Engineer: What surface does the binder cover?

Analyst: A set of strands, with adjoining loops and a short helix, on the GspB C-terminal domain-containing protein of a Sphaerotilaceae type II secretion system. Every structure and outcome here is computed, and no binding is measured.

Engineer: The target sequence is: MPRLAELPDSTRRDLPKLAISGSVYSDDPASRFVMINGEVMREGARLGPELVLEHIGPRELVLRFRGQRYRQPI

The starting antibody Fv, numbered sequentially along each chain, is: VH: QVQLQESGPGLVKPSETLSVTCTVSGGSSSDVYVDRGWIRQPPGKGLEWIGSILHDGSTNYNPSLKSRVTISVDTSKNQFSLKLSSVTAADTAVYYCARFAVRFREYGGRPTIIVEYHWGQGTLVTVSS VL: DIQMTQSPSTLSASVGDSVTITCRASQSIGFSLAWYQQKPGKAPKLLIYKASTLDSGVPSRFSGSGSGTEFTLTISSLQPDDFATYYCQQMYDGPITFGQGTKLEIK

Computed backbone of the complex, before any changes:
């Protein structure tokens, strides 16, 4: 799974900016969230029309943009 | 219910350091995430964010004030504080503290997210000789 | 920095009217916008966050809408308690910034 920096330049240009300011991790997925752009986001949240937050790890996120999964540090 | 109360000297001389403390009462041990902030409002004017200290202890400061601002937390006293150095008359304002908290509430299945914003009453700090 | 511009600066209306206050961001902020009500001598009170989500205890006559760069606060069936100053706030990126305020006055 590619990191954010490993995505094609054309793809990265189209990504919305994600300002990540904190997270809460738990072994229970229902108790996880990340603070993105001033909002509380849970797994499965839509962060834009083509962007979904798939997974909240302890140190990184997995996102899906236009069907492409990638990982990004918290 | 959470209550925030600002305290500090109401009068500060130019070039000195303005100091305000926010005391939090009624905070919940069930809060899983807390950010703390300071906002000011000059008399008759709009709101200006000064800065925040986030749940993990990192700080974000308004760039226009950044060189003069320090925000800190004392968890043992349930307090957080603002220091603004080298003040001038332009720093005369009502100073508000604010608290952003997140907790979970269960009701039949997936827990719901409860977000709470609380502001203090504000305290006027006048910068004058 | 993201600038927030409110319009109008002052709005006159009567009890029972419906009013709309507009907030425009200098760049897209998605849905990361809050609305506050402030009465003289009091702290701002949160009304709406996430552009359209009412804070607990806020009457349903308050509603918010919009995304990206254009946002509105609508107050339907104005009550005497609603005459106040309203501020929008973005928390999307950079320093948190507020609109300059809209004073809602009784006609």
């Amino acid at each position: 799974m590619p990191r954010l920096a490993e995505l094609p330049d054309s793809t990265r240009r189209d990504l919305p900016k994600l300002a990540i300011s904190g997270s809460v991790y738990s072994d229970d997925p229902a108790s996880r969230f990340v603070m993105i752009n001033g909002e509380v986001m849970r797994e499965g949240a839509r962060l834009g029309p083509e962007l979904v937050l798939e997974h909240i790890g302890p140190r990184e996120l997995v996102l899906r943009f236009r069907g492409q999964r990638y990982r990004q540090p918290i | 219910q959470v209550q925030l109360q600002e305290s500090g000297p109401g009068l500060v001389k130019p070039s000195e350091t303005l100091s305000v403390t926010c005391t939090v009462s009624g905070g919940s041990s069930s809060d899983v995430y807390v950010d703390r902030g300071w906002i000011r409002q000059p008399p008759g004017k709009g709101l200006e964010w000064i800065g925040s200290i986030l749940h993990d202890g990192s700080t974000n400061y308004n760039p226009s004030l950044k060189s003069r601002v320090t925000i800190s937390v004392d968890t043992s006293k349930n307090q957080f504080s603002l220091k603004l150095s080298s003040v001038t008359a332009a720093d005369t304002a009502v100073y508000y503290c604010a608290r952003f908290a997140v907790r979970f509430r269960e009701y039949g299945g997936r827990p719901t997210i409860i977000v709470e914003y609380h502001w203090g009453q504000g305290t006027l700090v006048t910068v004058s000789s | 920095d993201i600038q927030m511009t409110q319009s109008p600066s002052t709005l006159s209306a009567s009890v029972g009217d419906s009013v709309t206050i507009t907030c425009r961001a200098s760049q897209s902020i998605g849905f990361s916008l809050a609305w506050y009500q402030q009465k003289p001598g009091k702290a701002p009170k949160l009304l709406i966050y996430k552009a359209s989500t009412l804070d607990s205890g806020v009457p349903s006559r308050f509603s918010g809408s919009g995304s990206g760069t254009e946002f509105t606060l609508t107050i339907s069936s104005l009550q005497p308690d609603d005459f106040a100053t309203y501020y929008c706030q973005q928390m999307y990126d950079g320093p948190i910034t507020f609109g300059q305020g809209t004073k809602l006055e009784i006609k």

Heavy-chain Tyr33, in CDR-H1, lies against target Gly22, Val24, Phe33 and Met35. With tyrosine 33 to alanine, does the design bind less well than the parent, our best so far?

Analyst: Yes, far less well in the prediction. No reliable pose emerges. Alanine probably leaves that largely nonpolar patch uncovered.

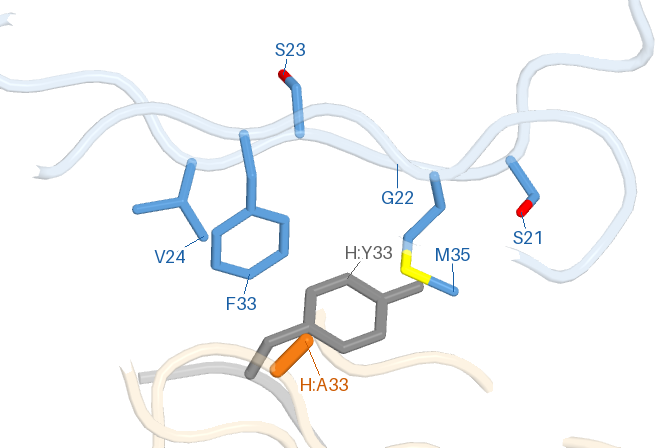
Heavy-chain tyrosine 33 (gray) to alanine (orange), overlaid on the parent's pose, with target Phe33 and Met35 in blue. The close-ups each come from a single predicted structure, whose polar contacts are dashed; a bond that most other predictions lack is treated as absent in the text.

Engineer: Heavy-chain Ile113, in CDR-H3, touches target Val40 and Arg42; light-chain Asp93, in CDR-L3, forms a salt bridge with target Lys17. Do isoleucine 113 to arginine and aspartate 93 to alanine leave less affinity?

Analyst: Yes, far less predicted affinity, and no dependable pose. Repulsion from target Arg42 and the missing salt bridge could each contribute.

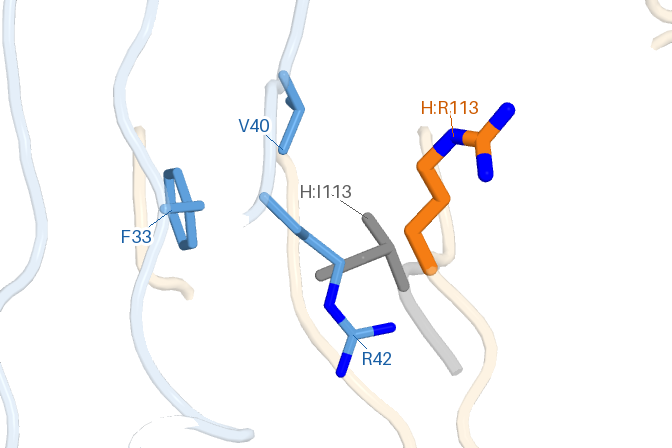
Heavy-chain isoleucine 113 to arginine, overlaid on the parent's pose near target Val40 and Arg42.

Engineer: Heavy-chain Phe100, in CDR-H3, meets target Met35 and Val40; light-chain Gly94 has no steady contact. Is phenylalanine 100 to methionine, with glycine 94 to asparagine, a gain or a loss?

Analyst: A predicted gain, and both mutations carry forward. Heavy-chain Met100 keeps only target Met35, and light-chain Asn94 stays unengaged. Heavy-chain Val115 now meets target Val40, heavy-chain Tyr33 hydrogen-bonds to target Ser21, and light-chain Phe31 reaches target Arg46, while some other contacts lapse. Flexible methionine may let the interface resettle, but neither mutation is tested alone.

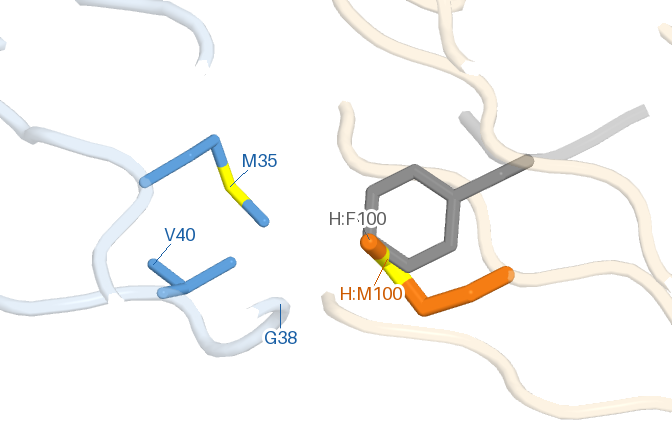
Heavy-chain phenylalanine 100 to methionine, near target Met35 and Val40.

Engineer: Heavy-chain Val115 rests on target Val40. Light-chain Tyr92, in CDR-L3, covers target Pro16 and Lys17, hydrogen-bonding to the latter's backbone. What's the verdict on valine 115 to tyrosine with tyrosine 92 to asparagine?

Analyst: Unfavourable, with much weaker predicted binding and no trustworthy pose. The pair may crowd one site while underfilling the other.

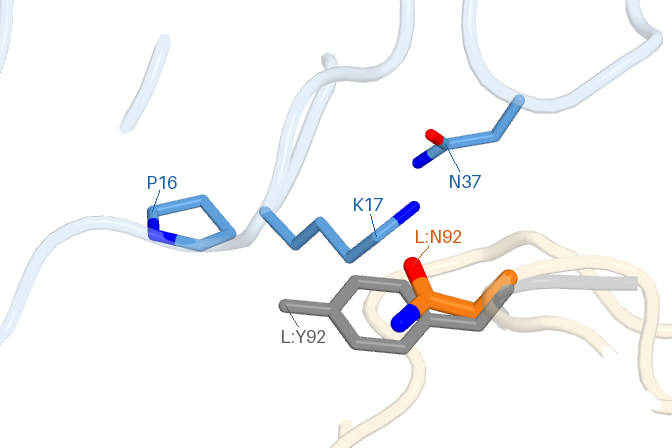
Light-chain tyrosine 92 to asparagine, overlaid on the parent's pose near target Pro16 and Lys17.

Engineer: Light-chain Lys50, in CDR-L2, touches target Glu39 and Met41, with hydrogen bonds to Glu39 and the Val40 backbone. Does lysine 50 to glutamine weaken binding?

Analyst: Yes, greatly, as modelled. Glutamine still touches both residues and bonds to target Glu39, but loses the Val40 bond. Positive charge beside that glutamate probably matters too.

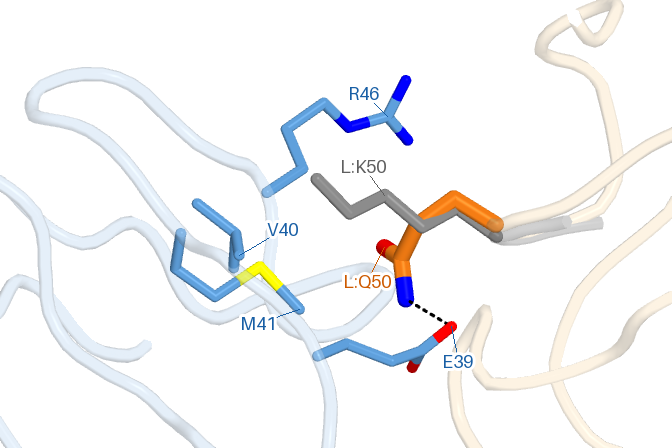
Light-chain lysine 50 to glutamine, near target Glu39, Val40 and Met41.

Engineer: Light-chain Asp93 still pairs with target Lys17. Does the aspartate 93 to tyrosine design retain less affinity?

Analyst: Yes, it is predicted to retain far less. Tyrosine leans on the lysine without a salt bridge, and contacts shift elsewhere. Packing apparently cannot replace the charge pair.

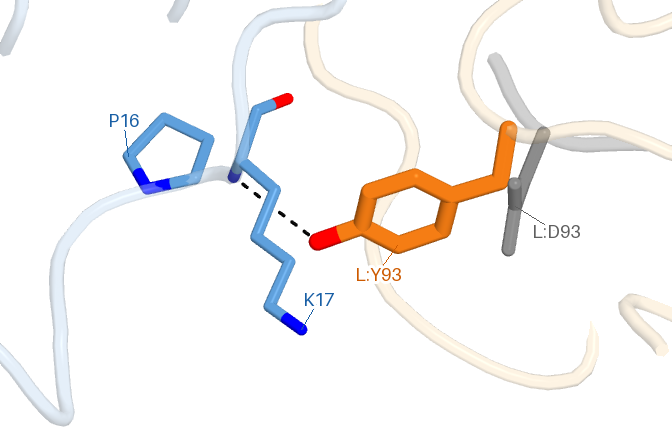
Light-chain aspartate 93 to tyrosine, beside target Pro16 and Lys17.

Engineer: Heavy-chain Tyr33 bonds to target Ser21 and touches Phe33 and Met35. Is tyrosine 33 to leucine a gain or a loss?

Analyst: A large computed loss. Leucine keeps both nonpolar contacts but lacks the hydrogen bond, suggesting that hydrophobicity alone is insufficient.

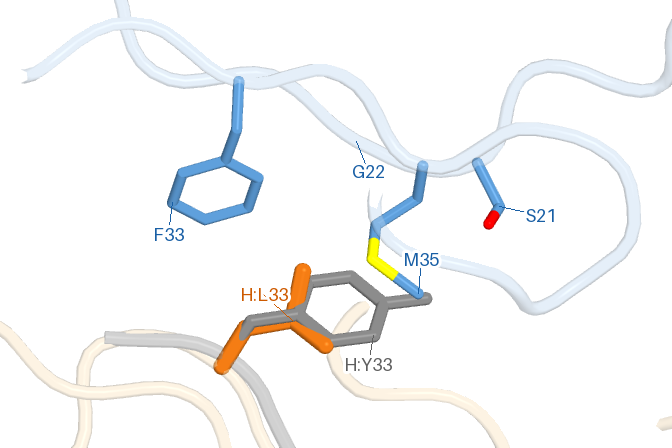
Heavy-chain tyrosine 33 to leucine, near target Ser21, Phe33 and Met35.

Engineer: Heavy-chain Ser30, in CDR-H1, makes no lasting contact. What's the verdict on serine 30 to aspartate?

Analyst: Neutral. Predicted binding is about the same, and the parent stays. Aspartate finds no partner either, which probably explains the tolerance.

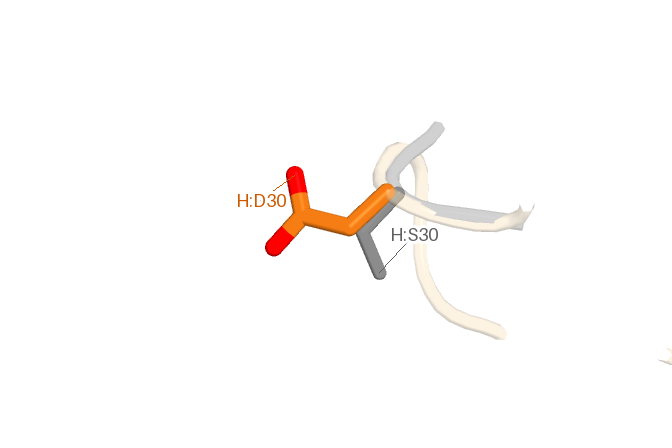
Heavy-chain serine 30 to aspartate, with no target residue close enough to draw.

Engineer: Light-chain Tyr92 lies over target Pro16 and Lys17. Does the tyrosine 92 to valine design bind less well?

Analyst: Yes, predicted binding weakens. Valine touches target Lys17 and Asn37 but loses Pro16 and the bond to the Lys17 backbone. Tyrosine's reach and hydrogen bonding both seem useful.

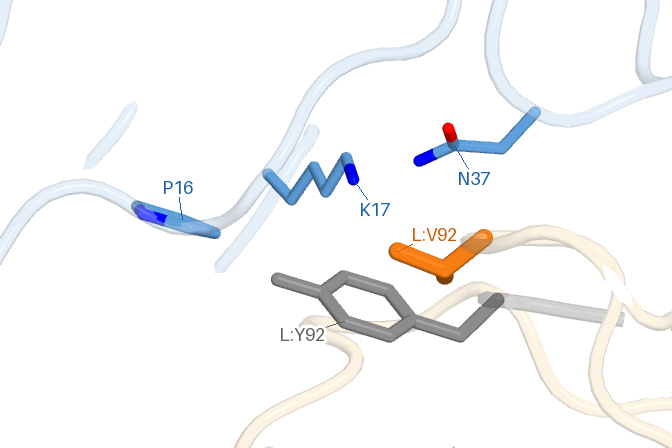
Light-chain tyrosine 92 to valine, near target Pro16, Lys17 and Asn37.

Engineer: Beside that tyrosine, light-chain Met91 touches target Glu39. Do methionine 91 to leucine and tyrosine 92 to methionine leave less affinity?

Analyst: Yes, far less is expected. Light-chain Leu91 only grazes target Asn37, while light-chain Met92 covers target Pro16 and Lys17 without the hydrogen bond. Either mutation could be responsible.

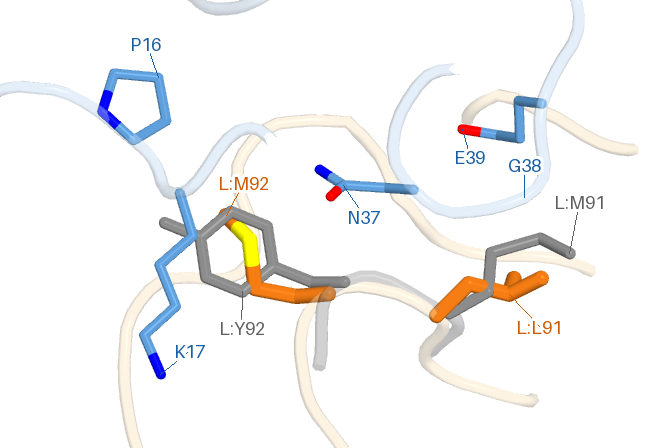
Light-chain methionine 91 to leucine and tyrosine 92 to methionine, near target Lys17, Asn37 and Glu39.

Engineer: At that same contact with target Glu39, is light-chain methionine 91 to lysine a gain or a loss?

Analyst: A modelled gain, making this the parent. Lysine lies along target Gly38 and Glu39, bonding to the glycine's backbone and forming a salt bridge with the glutamate. Heavy-chain Tyr117 also bonds to that glutamate. Lysine likely suits the site by adding a complementary charge to a long, flexible side chain.

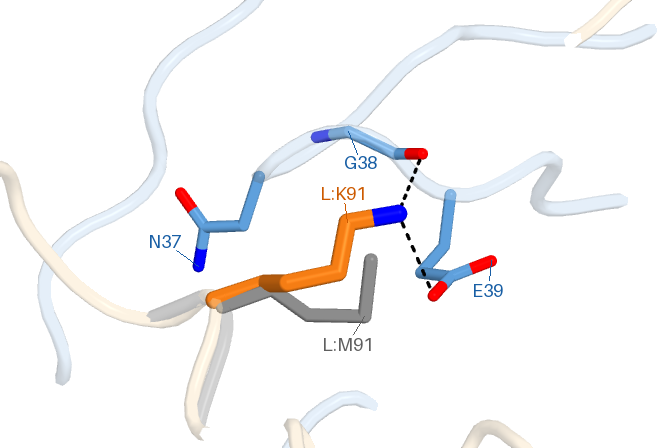
Light-chain methionine 91 to lysine, beside target Gly38 and Glu39.

Engineer: Heavy-chain Ile113 now touches target Phe33 and Arg42. What's the verdict on isoleucine 113 to proline?

Analyst: Favourable: predicted binding improves, and the mutation is kept. Proline holds both contacts and adds target Ser31, which also bonds to the backbone of heavy-chain Pro111. Its ring may steady CDR-H3 in a fitting shape.

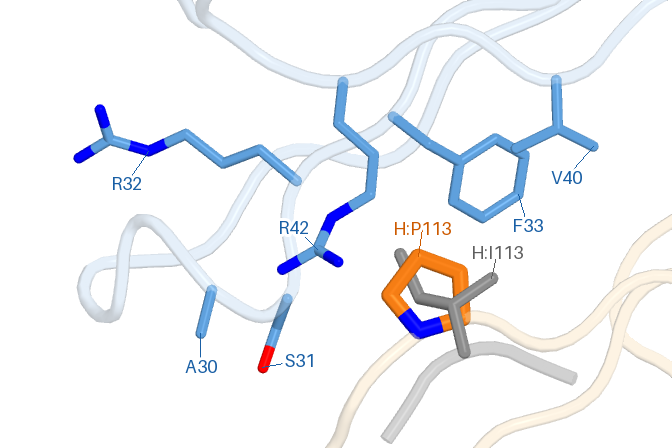
Heavy-chain isoleucine 113 to proline, near target Ser31, Phe33 and Arg42.

Engineer: Light-chain Tyr49, in the framework, just brushes target Glu39. Does the tyrosine 49 to phenylalanine design bind less well?

Analyst: No, about as well in the prediction, so the parent stands. The contact remains marginal, and the hydroxyl seems dispensable.

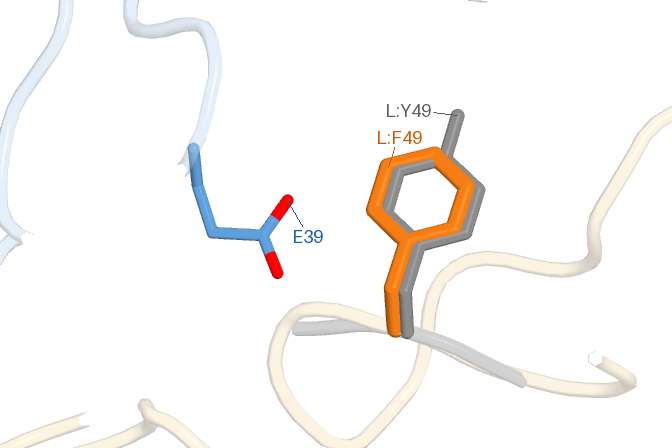
Light-chain tyrosine 49 to phenylalanine, near target Glu39.

Engineer: Heavy-chain Tyr33 sits against target Ser21, Phe33 and Met35, bonding to the serine. Does tyrosine 33 to proline leave less affinity?

Analyst: Yes, computed affinity falls sharply. Proline holds no steady contact, and neighbouring heavy-chain Val32 loses target Phe33, so the loop may also be distorted.

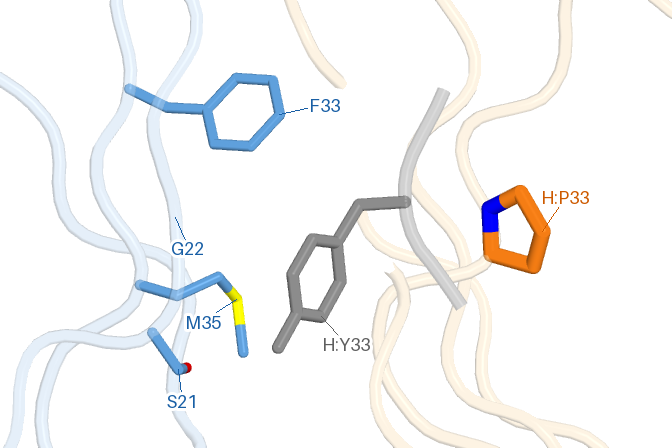
Heavy-chain tyrosine 33 to proline, near target Ser21, Phe33 and Met35.

Engineer: Take that tyrosine together with heavy-chain Val102, which touches target Phe33 and Val40 from CDR-H3. Is tyrosine 33 to asparagine, with valine 102 to isoleucine, a gain or a loss?

Analyst: A large predicted loss. Isoleucine keeps valine's contacts, but asparagine retains only target Phe33. The missing ring plausibly contributes, though this design cannot separate the mutations.

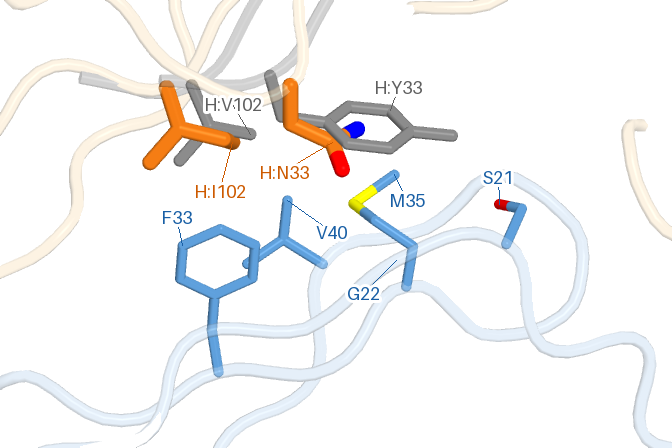
Heavy-chain tyrosine 33 to asparagine and valine 102 to isoleucine, near target Phe33, Met35 and Val40.

Engineer: Heavy-chain Leu54, in CDR-H2, skims target Ser21; light-chain Tyr92 holds target Pro16 and Lys17. What's the verdict on leucine 54 to isoleucine with tyrosine 92 to glutamine?

Analyst: Unfavourable, with weaker modelled binding. Isoleucine remains peripheral, and glutamine keeps only the bond to the target's Lys17 backbone. Lost ring packing is a likely cause, but is not isolated.

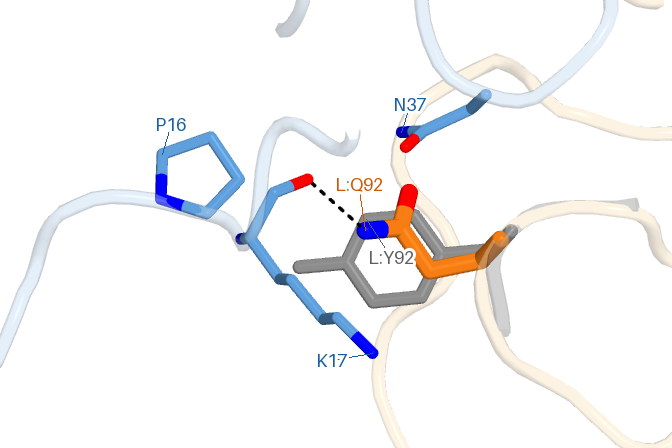
Light-chain tyrosine 92 to glutamine, near target Pro16 and Lys17.

Engineer: Where heavy-chain Tyr33 meets target Ser21, Phe33 and Met35, does tyrosine 33 to asparagine alone weaken binding?

Analyst: Yes, predicted binding is weaker. Asparagine touches only target Met35 and is probably too short to span the patch. The loss is smaller than with heavy-chain Ile102 alongside, suggesting that isoleucine adds a cost in that pairing, which its contacts don't explain.

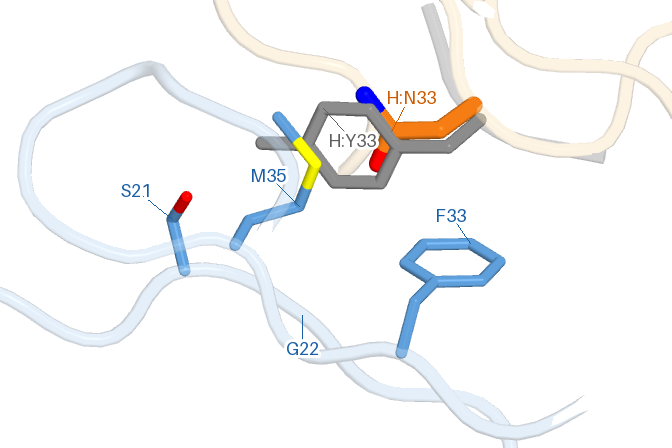
Heavy-chain tyrosine 33 to asparagine, near target Ser21, Phe33 and Met35.

Engineer: Which design is best overall?

Analyst: The one combining heavy-chain Met100 and Pro113 with light-chain Lys91 and Asn94. It is predicted to bind far better than the start, with a confidently modelled interface. Its sequence is: VH: QVQLQESGPGLVKPSETLSVTCTVSGGSSSDVYVDRGWIRQPPGKGLEWIGSILHDGSTNYNPSLKSRVTISVDTSKNQFSLKLSSVTAADTAVYYCARMAVRFREYGGRPTPIVEYHWGQGTLVTVSS VL: DIQMTQSPSTLSASVGDSVTITCRASQSIGFSLAWYQQKPGKAPKLLIYKASTLDSGVPSRFSGSGSGTEFTLTISSLQPDDFATYYCQQKYDNPITFGQGTKLEIK

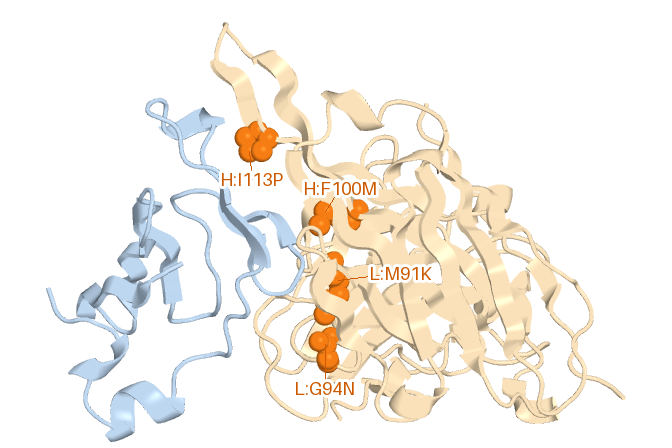
The final complex, with the target pale blue, the binder pale orange and the mutated side chains as orange spheres.

Engineer: What does this target want from a binder?

Analyst: The predictions favour tyrosines that both pack and hydrogen-bond: heavy-chain Tyr33 across target Ser21, Phe33 and Met35, and light-chain Tyr92 on target Pro16 and Lys17. They favour complementary charges, with light-chain Lys50 and Lys91 around target Glu39 and light-chain Asp93 opposite target Lys17. Over the target's Phe33, Met35 and Val40, they favour a nonpolar CDR-H3 surface, supplied by heavy-chain Met100, Val102, Phe104, Pro113 and Val115.

They argue against replacing either tyrosine or neutralising those charges. Larger side chains at heavy-chain positions 102 and 115, and arginine at 113, also look risky, though that evidence comes only from paired mutations.